Mutational analysis of an antibody Fv designed against Mesonia nitrous oxide reductase

A methionine in a loop of the target, nitrous oxide reductase from Mesonia, marks the site considered here: both chains of the starting antibody Fv pack against it. Around it lie other nonpolar loop residues and several acidic side chains. All structures, and all judgments of whether a mutation strengthens, weakens or preserves binding, are computed rather than measured.

Target sequence: MKKLVAIFSFITLVSCSKEKQPIAYGEDSCDFCKMTIVDQIHGAEIVTDKGKVYKFDALECLIDFKHEMSKEKPEQFFTNHYLVPSELISAQTAVYLISENIPSPMGEFITAFPNREQAQKVQQEKGGAIYTWDEILDQQQN

Starting Fv: VH: EVQLQESGPSLVKPSQTLSLTCSVTGDSITSRSWNWIRKFPGNKLEYMGYIRKNGDTYYSPSLKSRISITRDTSKNQHYLQLNSVTSEDTATYYCASGTPGHSLILDYWGQGTTLTVSS VL: DIVMTQSHKFMSTSVGHRVSITCKASQDIRNFLAWYQQKPGQSPKLLIYWAAFRYTGVPDRFTGSGSGTDFTLTISNVQSEDLADYFCQQYYSPSATFGGGTKLEIK

Numbering is sequential along each chain. At the start, heavy CDR-H3 and light Tyr49 meet the methionine, target Met35, while heavy Arg52 and Lys53 form salt bridges with target Glu108 and Asp64, respectively. Each variant is made from, and compared with, the best design so far, called the incumbent.

Variant 1 combines heavy R52F with light Y49E. Heavy Arg52, in CDR-H2, lies against its salt-bridge partner, target Glu108; light Tyr49, a framework residue, rests on target Met35 and hydrogen-bonds to the backbone and side chain of Thr36. Predicted affinity is far lower, and the starting design is kept. The new side chains cannot be placed reliably. Losing either set of contacts could account for the drop.

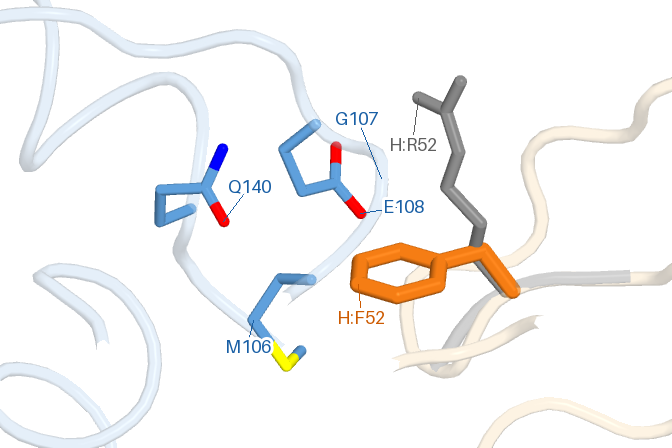
Heavy R52F, laid onto the earlier design's pose near target Met106, Gly107, Glu108 and Gln140, with the old side chain gray, the new one orange and target residues blue. Only one of the repeated predictions is pictured each time, with dashes for its possible hydrogen bonds; the text goes by what most predictions agree on, which may be fewer bonds.

Variant 2 carries light N31G/F53H. Asn31 in CDR-L1 only grazes target Val38, whereas Phe53 in CDR-L2 covers target Gly26, Thr36 and Val38. Computed binding goes down, and neither mutation is retained. The pose is too uncertain to assign new contacts. A smaller, more polar histidine may suit this patch less well, although glycine could also loosen CDR-L1.

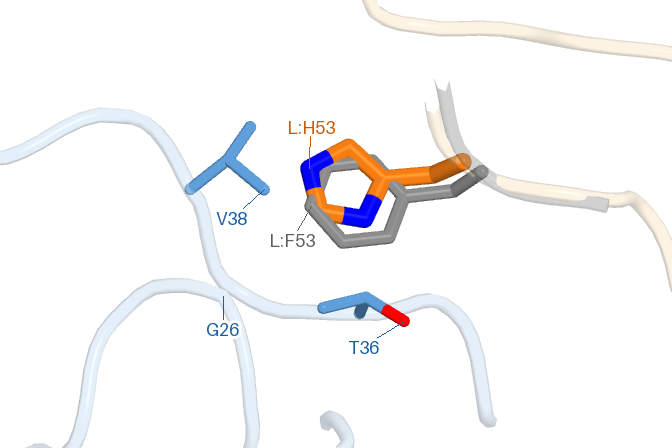
Light F53H beside target Gly26, Thr36 and Val38.

Variant 3 introduces heavy Y58R/L106M, in CDR-H2 and CDR-H3, respectively. Neither original residue touches the target consistently. The modelled interaction gets stronger, and this variant becomes the incumbent. Heavy Arg58 forms a salt bridge with target Glu100, while heavy Met106 has no persistent partner. A positive charge near this acidic residue is a plausible benefit, but an indirect effect of the methionine cannot be excluded.

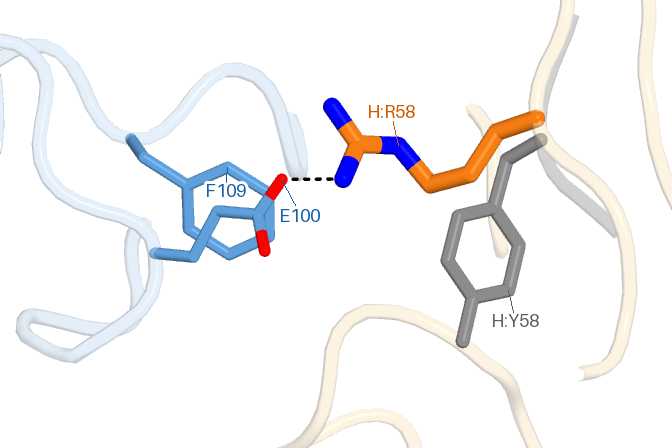
Heavy Y58R with target Glu100 and Phe109.

Variant 4 pairs heavy I105L with light A96P. Heavy Ile105 in CDR-H3 sits against target Met35; light Ala96 in CDR-L3 makes no lasting contact. The pair is predicted to stabilize the complex and is carried forward. Heavy Leu105 only brushes target Met35, but light Tyr55 now packs against that methionine. Light Pro96 gains no steady contact. Repacking around the methionine or stiffening of CDR-L3 could explain the gain.

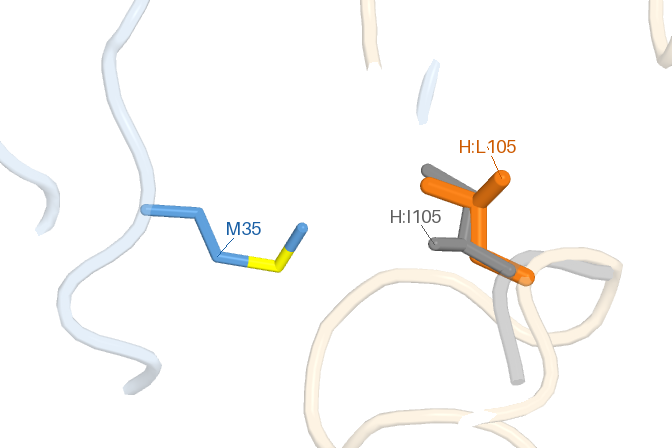
Heavy I105L next to target Met35.

Variant 5 makes heavy Y50F/R58I in CDR-H2. Tyr50 lightly touches target Gly107 and Glu108, and Arg58 pairs with target Glu100. Predicted affinity is essentially unchanged, so the incumbent stands. Heavy Phe50 skims target Gly107, and heavy Ile58 lies against target Phe109. Either nonpolar packing offsets the lost salt bridge, or that bridge may contribute little.

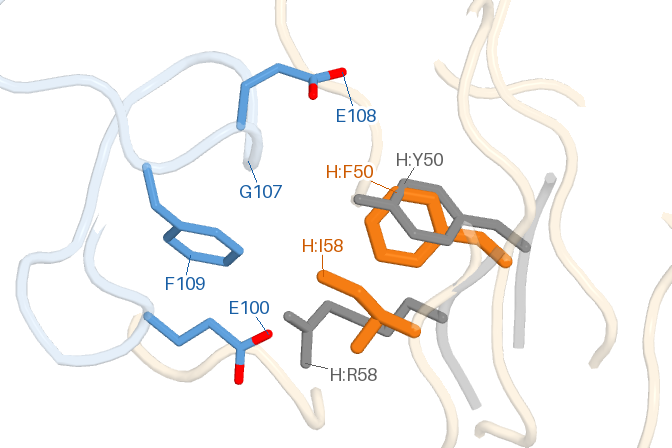
Heavy Y50F/R58I with target Glu100, Gly107, Glu108 and Phe109.

Variant 6 is the single mutation heavy T99P, at a CDR-H3 position that contacts target Met35. Computed binding goes up, and the proline joins the incumbent. It keeps the methionine contact, while heavy His102 and light Trp50 lose their packing against target Pro105. The contacts do not explain the improvement; proline's restricted backbone may favor a loop shape suited to the site.

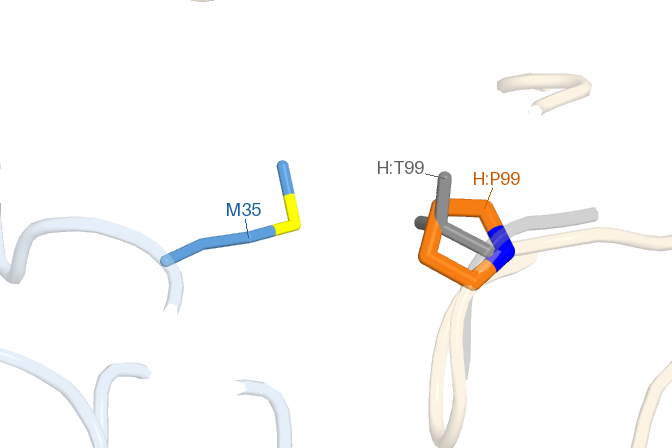
Heavy T99P beside target Met35.

Variant 7 carries heavy Y50S/S103F. Tyr50 has marginal contact with target Gly107 and Glu108. Ser103, in CDR-H3, shares a backbone-to-backbone hydrogen bond with target Met106 and also hydrogen-bonds to Glu108. The modelled interaction is about as strong as before, and the variant is set aside. Heavy Ser50 has no consistent contact. Heavy Phe103 preserves the backbone bond, which needs no particular side chain, and exchanges the bond to target Glu108 for packing against Gly107, perhaps an even trade.

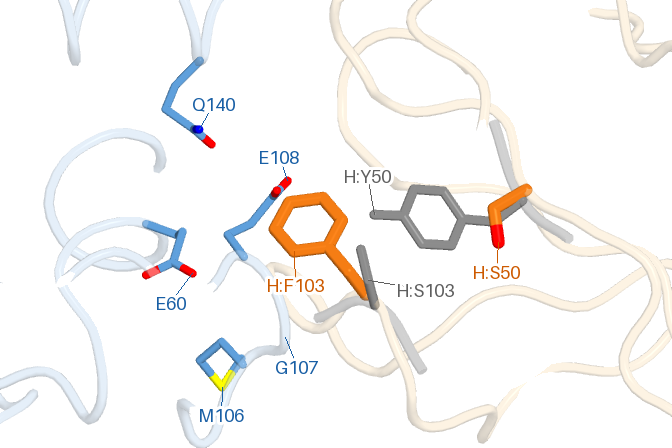
Heavy Y50S/S103F among target Glu60, Met106, Gly107, Glu108 and Gln140.

Variant 8, light F53Y, adds a hydroxyl to the ring covering target Gly26, Thr36 and Val38. Computed binding holds level, and the incumbent keeps phenylalanine. Tyrosine covers the same residues, suggesting that the shared six-membered ring does the work and the hydroxyl is merely tolerated.

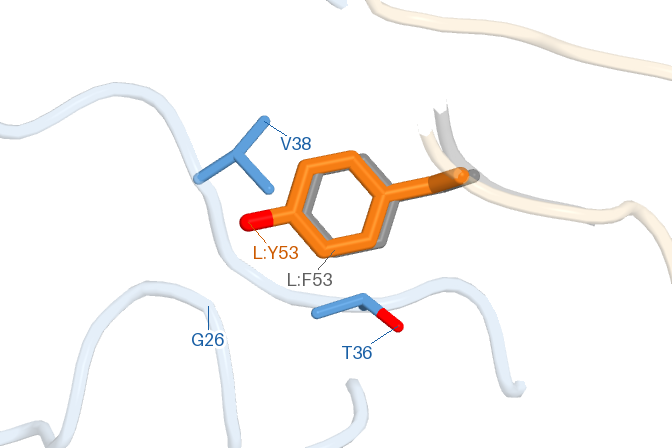
Light F53Y with target Gly26, Thr36 and Val38.

Variant 9 combines heavy R52E with light P94I. Heavy Arg52 pairs with target Glu108, and light Pro94 in CDR-L3 rests against target Glu100 and Phe109. The combination is predicted to destabilize the complex severely and is discarded. Light Ile94 keeps the proline's partners, but heavy Glu52 puts a negative charge beside target Glu108, and heavy Arg58 loses its bridge to target Glu100. Charge repulsion is the likeliest cause, though removing the proline could contribute.

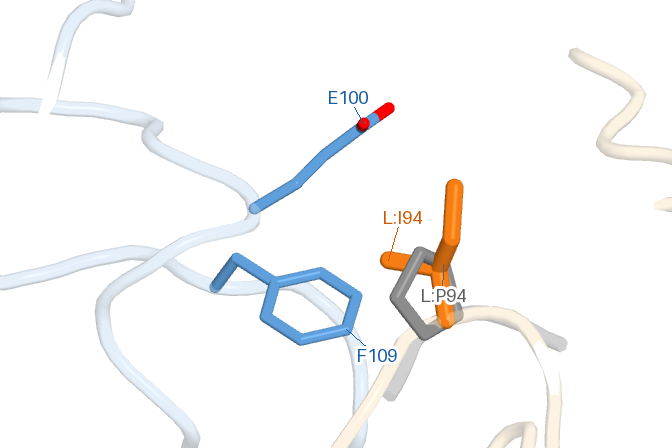
Light P94I near target Glu100 and Phe109.

Variant 10 pairs heavy P100M with light R30L. Heavy Pro100 in CDR-H3 contacts target Phe32. Light Arg30 in CDR-L1, initially bridged to target Asp39, scarcely reaches it in the incumbent. Predicted affinity is higher, and both mutations are adopted. Heavy Met100 still meets target Phe32, light Leu30 grazes target Pro103, and light Tyr55 no longer packs against target Met35. A flexible methionine may fit the aromatic ring better, but the contacts do not establish which mutation helps.

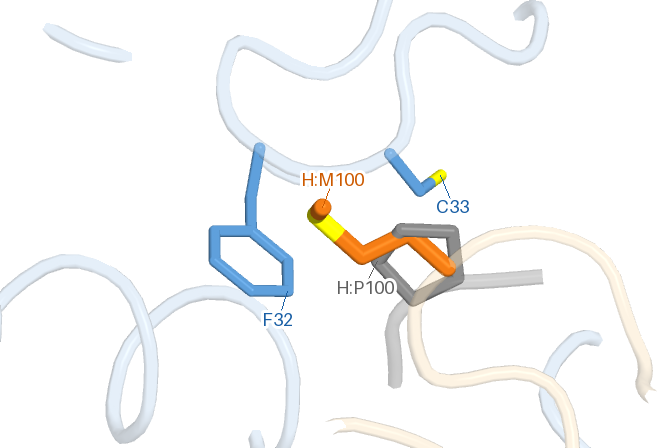
Heavy P100M with target Phe32 and Cys33.

Variant 11 joins heavy R58I to light Y49T. Heavy Arg58 now lies against target Phe109, and light Tyr49 still covers target Met35 and hydrogen-bonds to Thr36. Together the mutations are expected to hurt binding, so the incumbent stays. Light Thr49 keeps the methionine contact but loses the hydrogen bonds, and heavy Ile58 has no steady partner; elsewhere, heavy Thr30 gains packing and a hydrogen bond with target Asn142. Because R58I is tolerated in variant 5, threonine's shorter reach is the more probable cause.

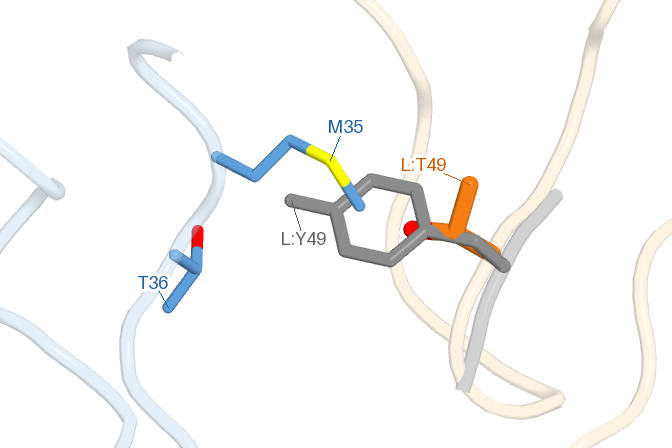
Light Y49T beside target Met35 and Thr36.

Variant 12 makes heavy G101V/L104I in CDR-H3. Gly101 just touches target Met106, and Leu104 packs against target Gly107 and Phe109. The modelled interaction gets weaker, and the pair is dropped. Heavy Val101 reaches target Phe32 and Asp64, but heavy Ile104 only brushes target Met106. Heavy His102 loses its contact with target Met35 and its hydrogen bond to the Pro105 backbone, and heavy Ser103 stops packing against target Gly107. Side chains that branch close to the backbone may distort this closely fitted loop.

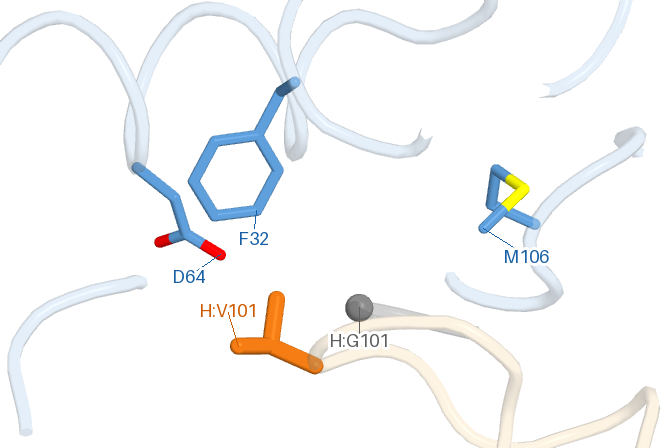
Heavy G101V with target Phe32, Asp64 and Met106.

Variant 13 combines heavy R52K with light P94N, replacing the arginine bridged to target Glu108 and the proline against target Glu100 and Phe109. Predicted affinity is about the same, leaving the incumbent in place. Heavy Lys52 maintains the salt bridge, while light Asn94 hydrogen-bonds to target Glu100 and contacts Phe109. Alongside variants 1 and 9, this suggests that positive charge matters more at heavy position 52 than arginine itself.

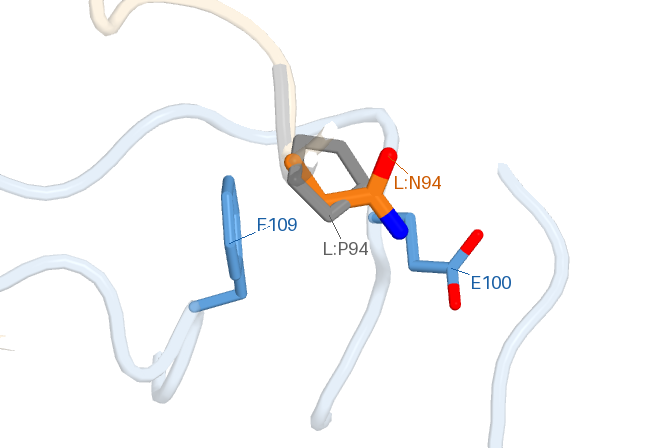
Light P94N near target Glu100 and Phe109.

Variant 14 pairs heavy K53R with light F32Y. Heavy Lys53 in CDR-H2 bridges to target Asp64, and light Phe32 in CDR-L1 lies on target Pro103 and Ser104. The pair is expected neither to help nor to hurt and is not adopted. Both new residues preserve those contacts, and light Tyr32 adds hydrogen bonds to target Asp39 and the Pro103 backbone. Heavy His102 trades its Met35 packing and Pro105 hydrogen bond on the target for contacts with Glu60, Asp64 and Glu108, and heavy Ser103 loses packing against target Gly107. These gains and losses may cancel.

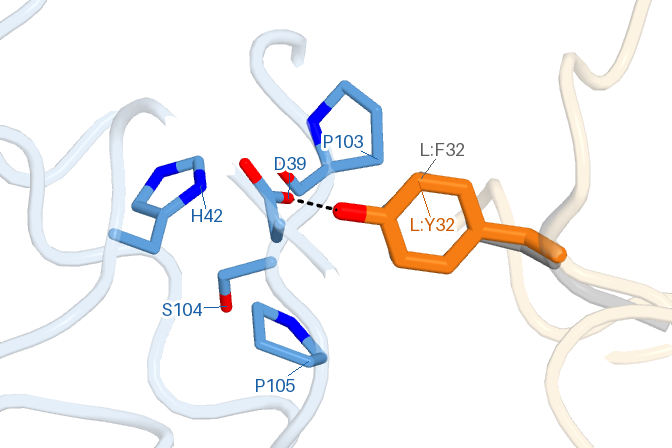
Light F32Y among target Asp39, His42, Pro103, Ser104 and Pro105.

Variant 15 is heavy R58K alone, replacing the arginine that lies against target Phe109. Computed binding shows little change, and arginine is retained. Lysine forms a salt bridge with target Glu100 instead, again suggesting that charge pairing and packing are comparable options here.

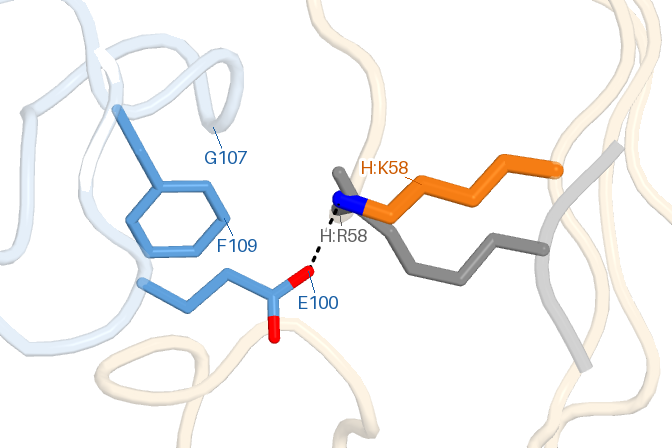
Heavy R58K with target Glu100, Gly107 and Phe109.

The best design overall is variant 10, which carries heavy Y58R/T99P/P100M/I105L/L106M and light R30L/A96P. Its predicted affinity is far higher than that of the starting Fv, and its interface is modelled with confidence.

Final Fv: VH: EVQLQESGPSLVKPSQTLSLTCSVTGDSITSRSWNWIRKFPGNKLEYMGYIRKNGDTRYSPSLKSRISITRDTSKNQHYLQLNSVTSEDTATYYCASGPMGHSLLMDYWGQGTTLTVSS VL: DIVMTQSHKFMSTSVGHRVSITCKASQDILNFLAWYQQKPGQSPKLLIYWAAFRYTGVPDRFTGSGSGTDFTLTISNVQSEDLADYFCQQYYSPSPTFGGGTKLEIK

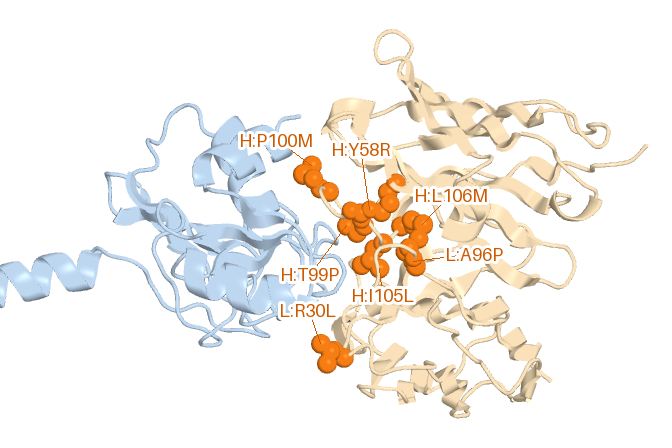
The whole final complex, with the target pale blue, the binder pale orange and side chains that differ from the start as orange spheres.

The predictions favor a binder that surrounds target Met35 with rings, here heavy Pro99, heavy His102 and light Tyr49, the last also hydrogen-bonding to target Thr36. Nonpolar packing extends outward: heavy Met100 meets target Phe32, phenylalanine or tyrosine at light position 53 joins light Trp50 over target Val38, and aromatics at light positions 32 and 92 cover target Pro103. In CDR-H3, the favored arrangement keeps heavy Gly101 and Leu104 around a backbone hydrogen bond from heavy position 103 to target Met106.

Opposite the acidic residues, the predictions favor arginine or lysine at heavy position 52 for target Glu108, and accept either at heavy position 53 for target Asp64. Heavy position 58 is more permissive, with either a charge for target Glu100 or packing against Phe109. The changes to avoid, each seen only alongside another mutation, are removing or reversing the charge at heavy position 52, replacing light Tyr49 with a short or acidic residue, putting histidine at light position 53, and introducing beta-branched side chains at heavy positions 101 and 104.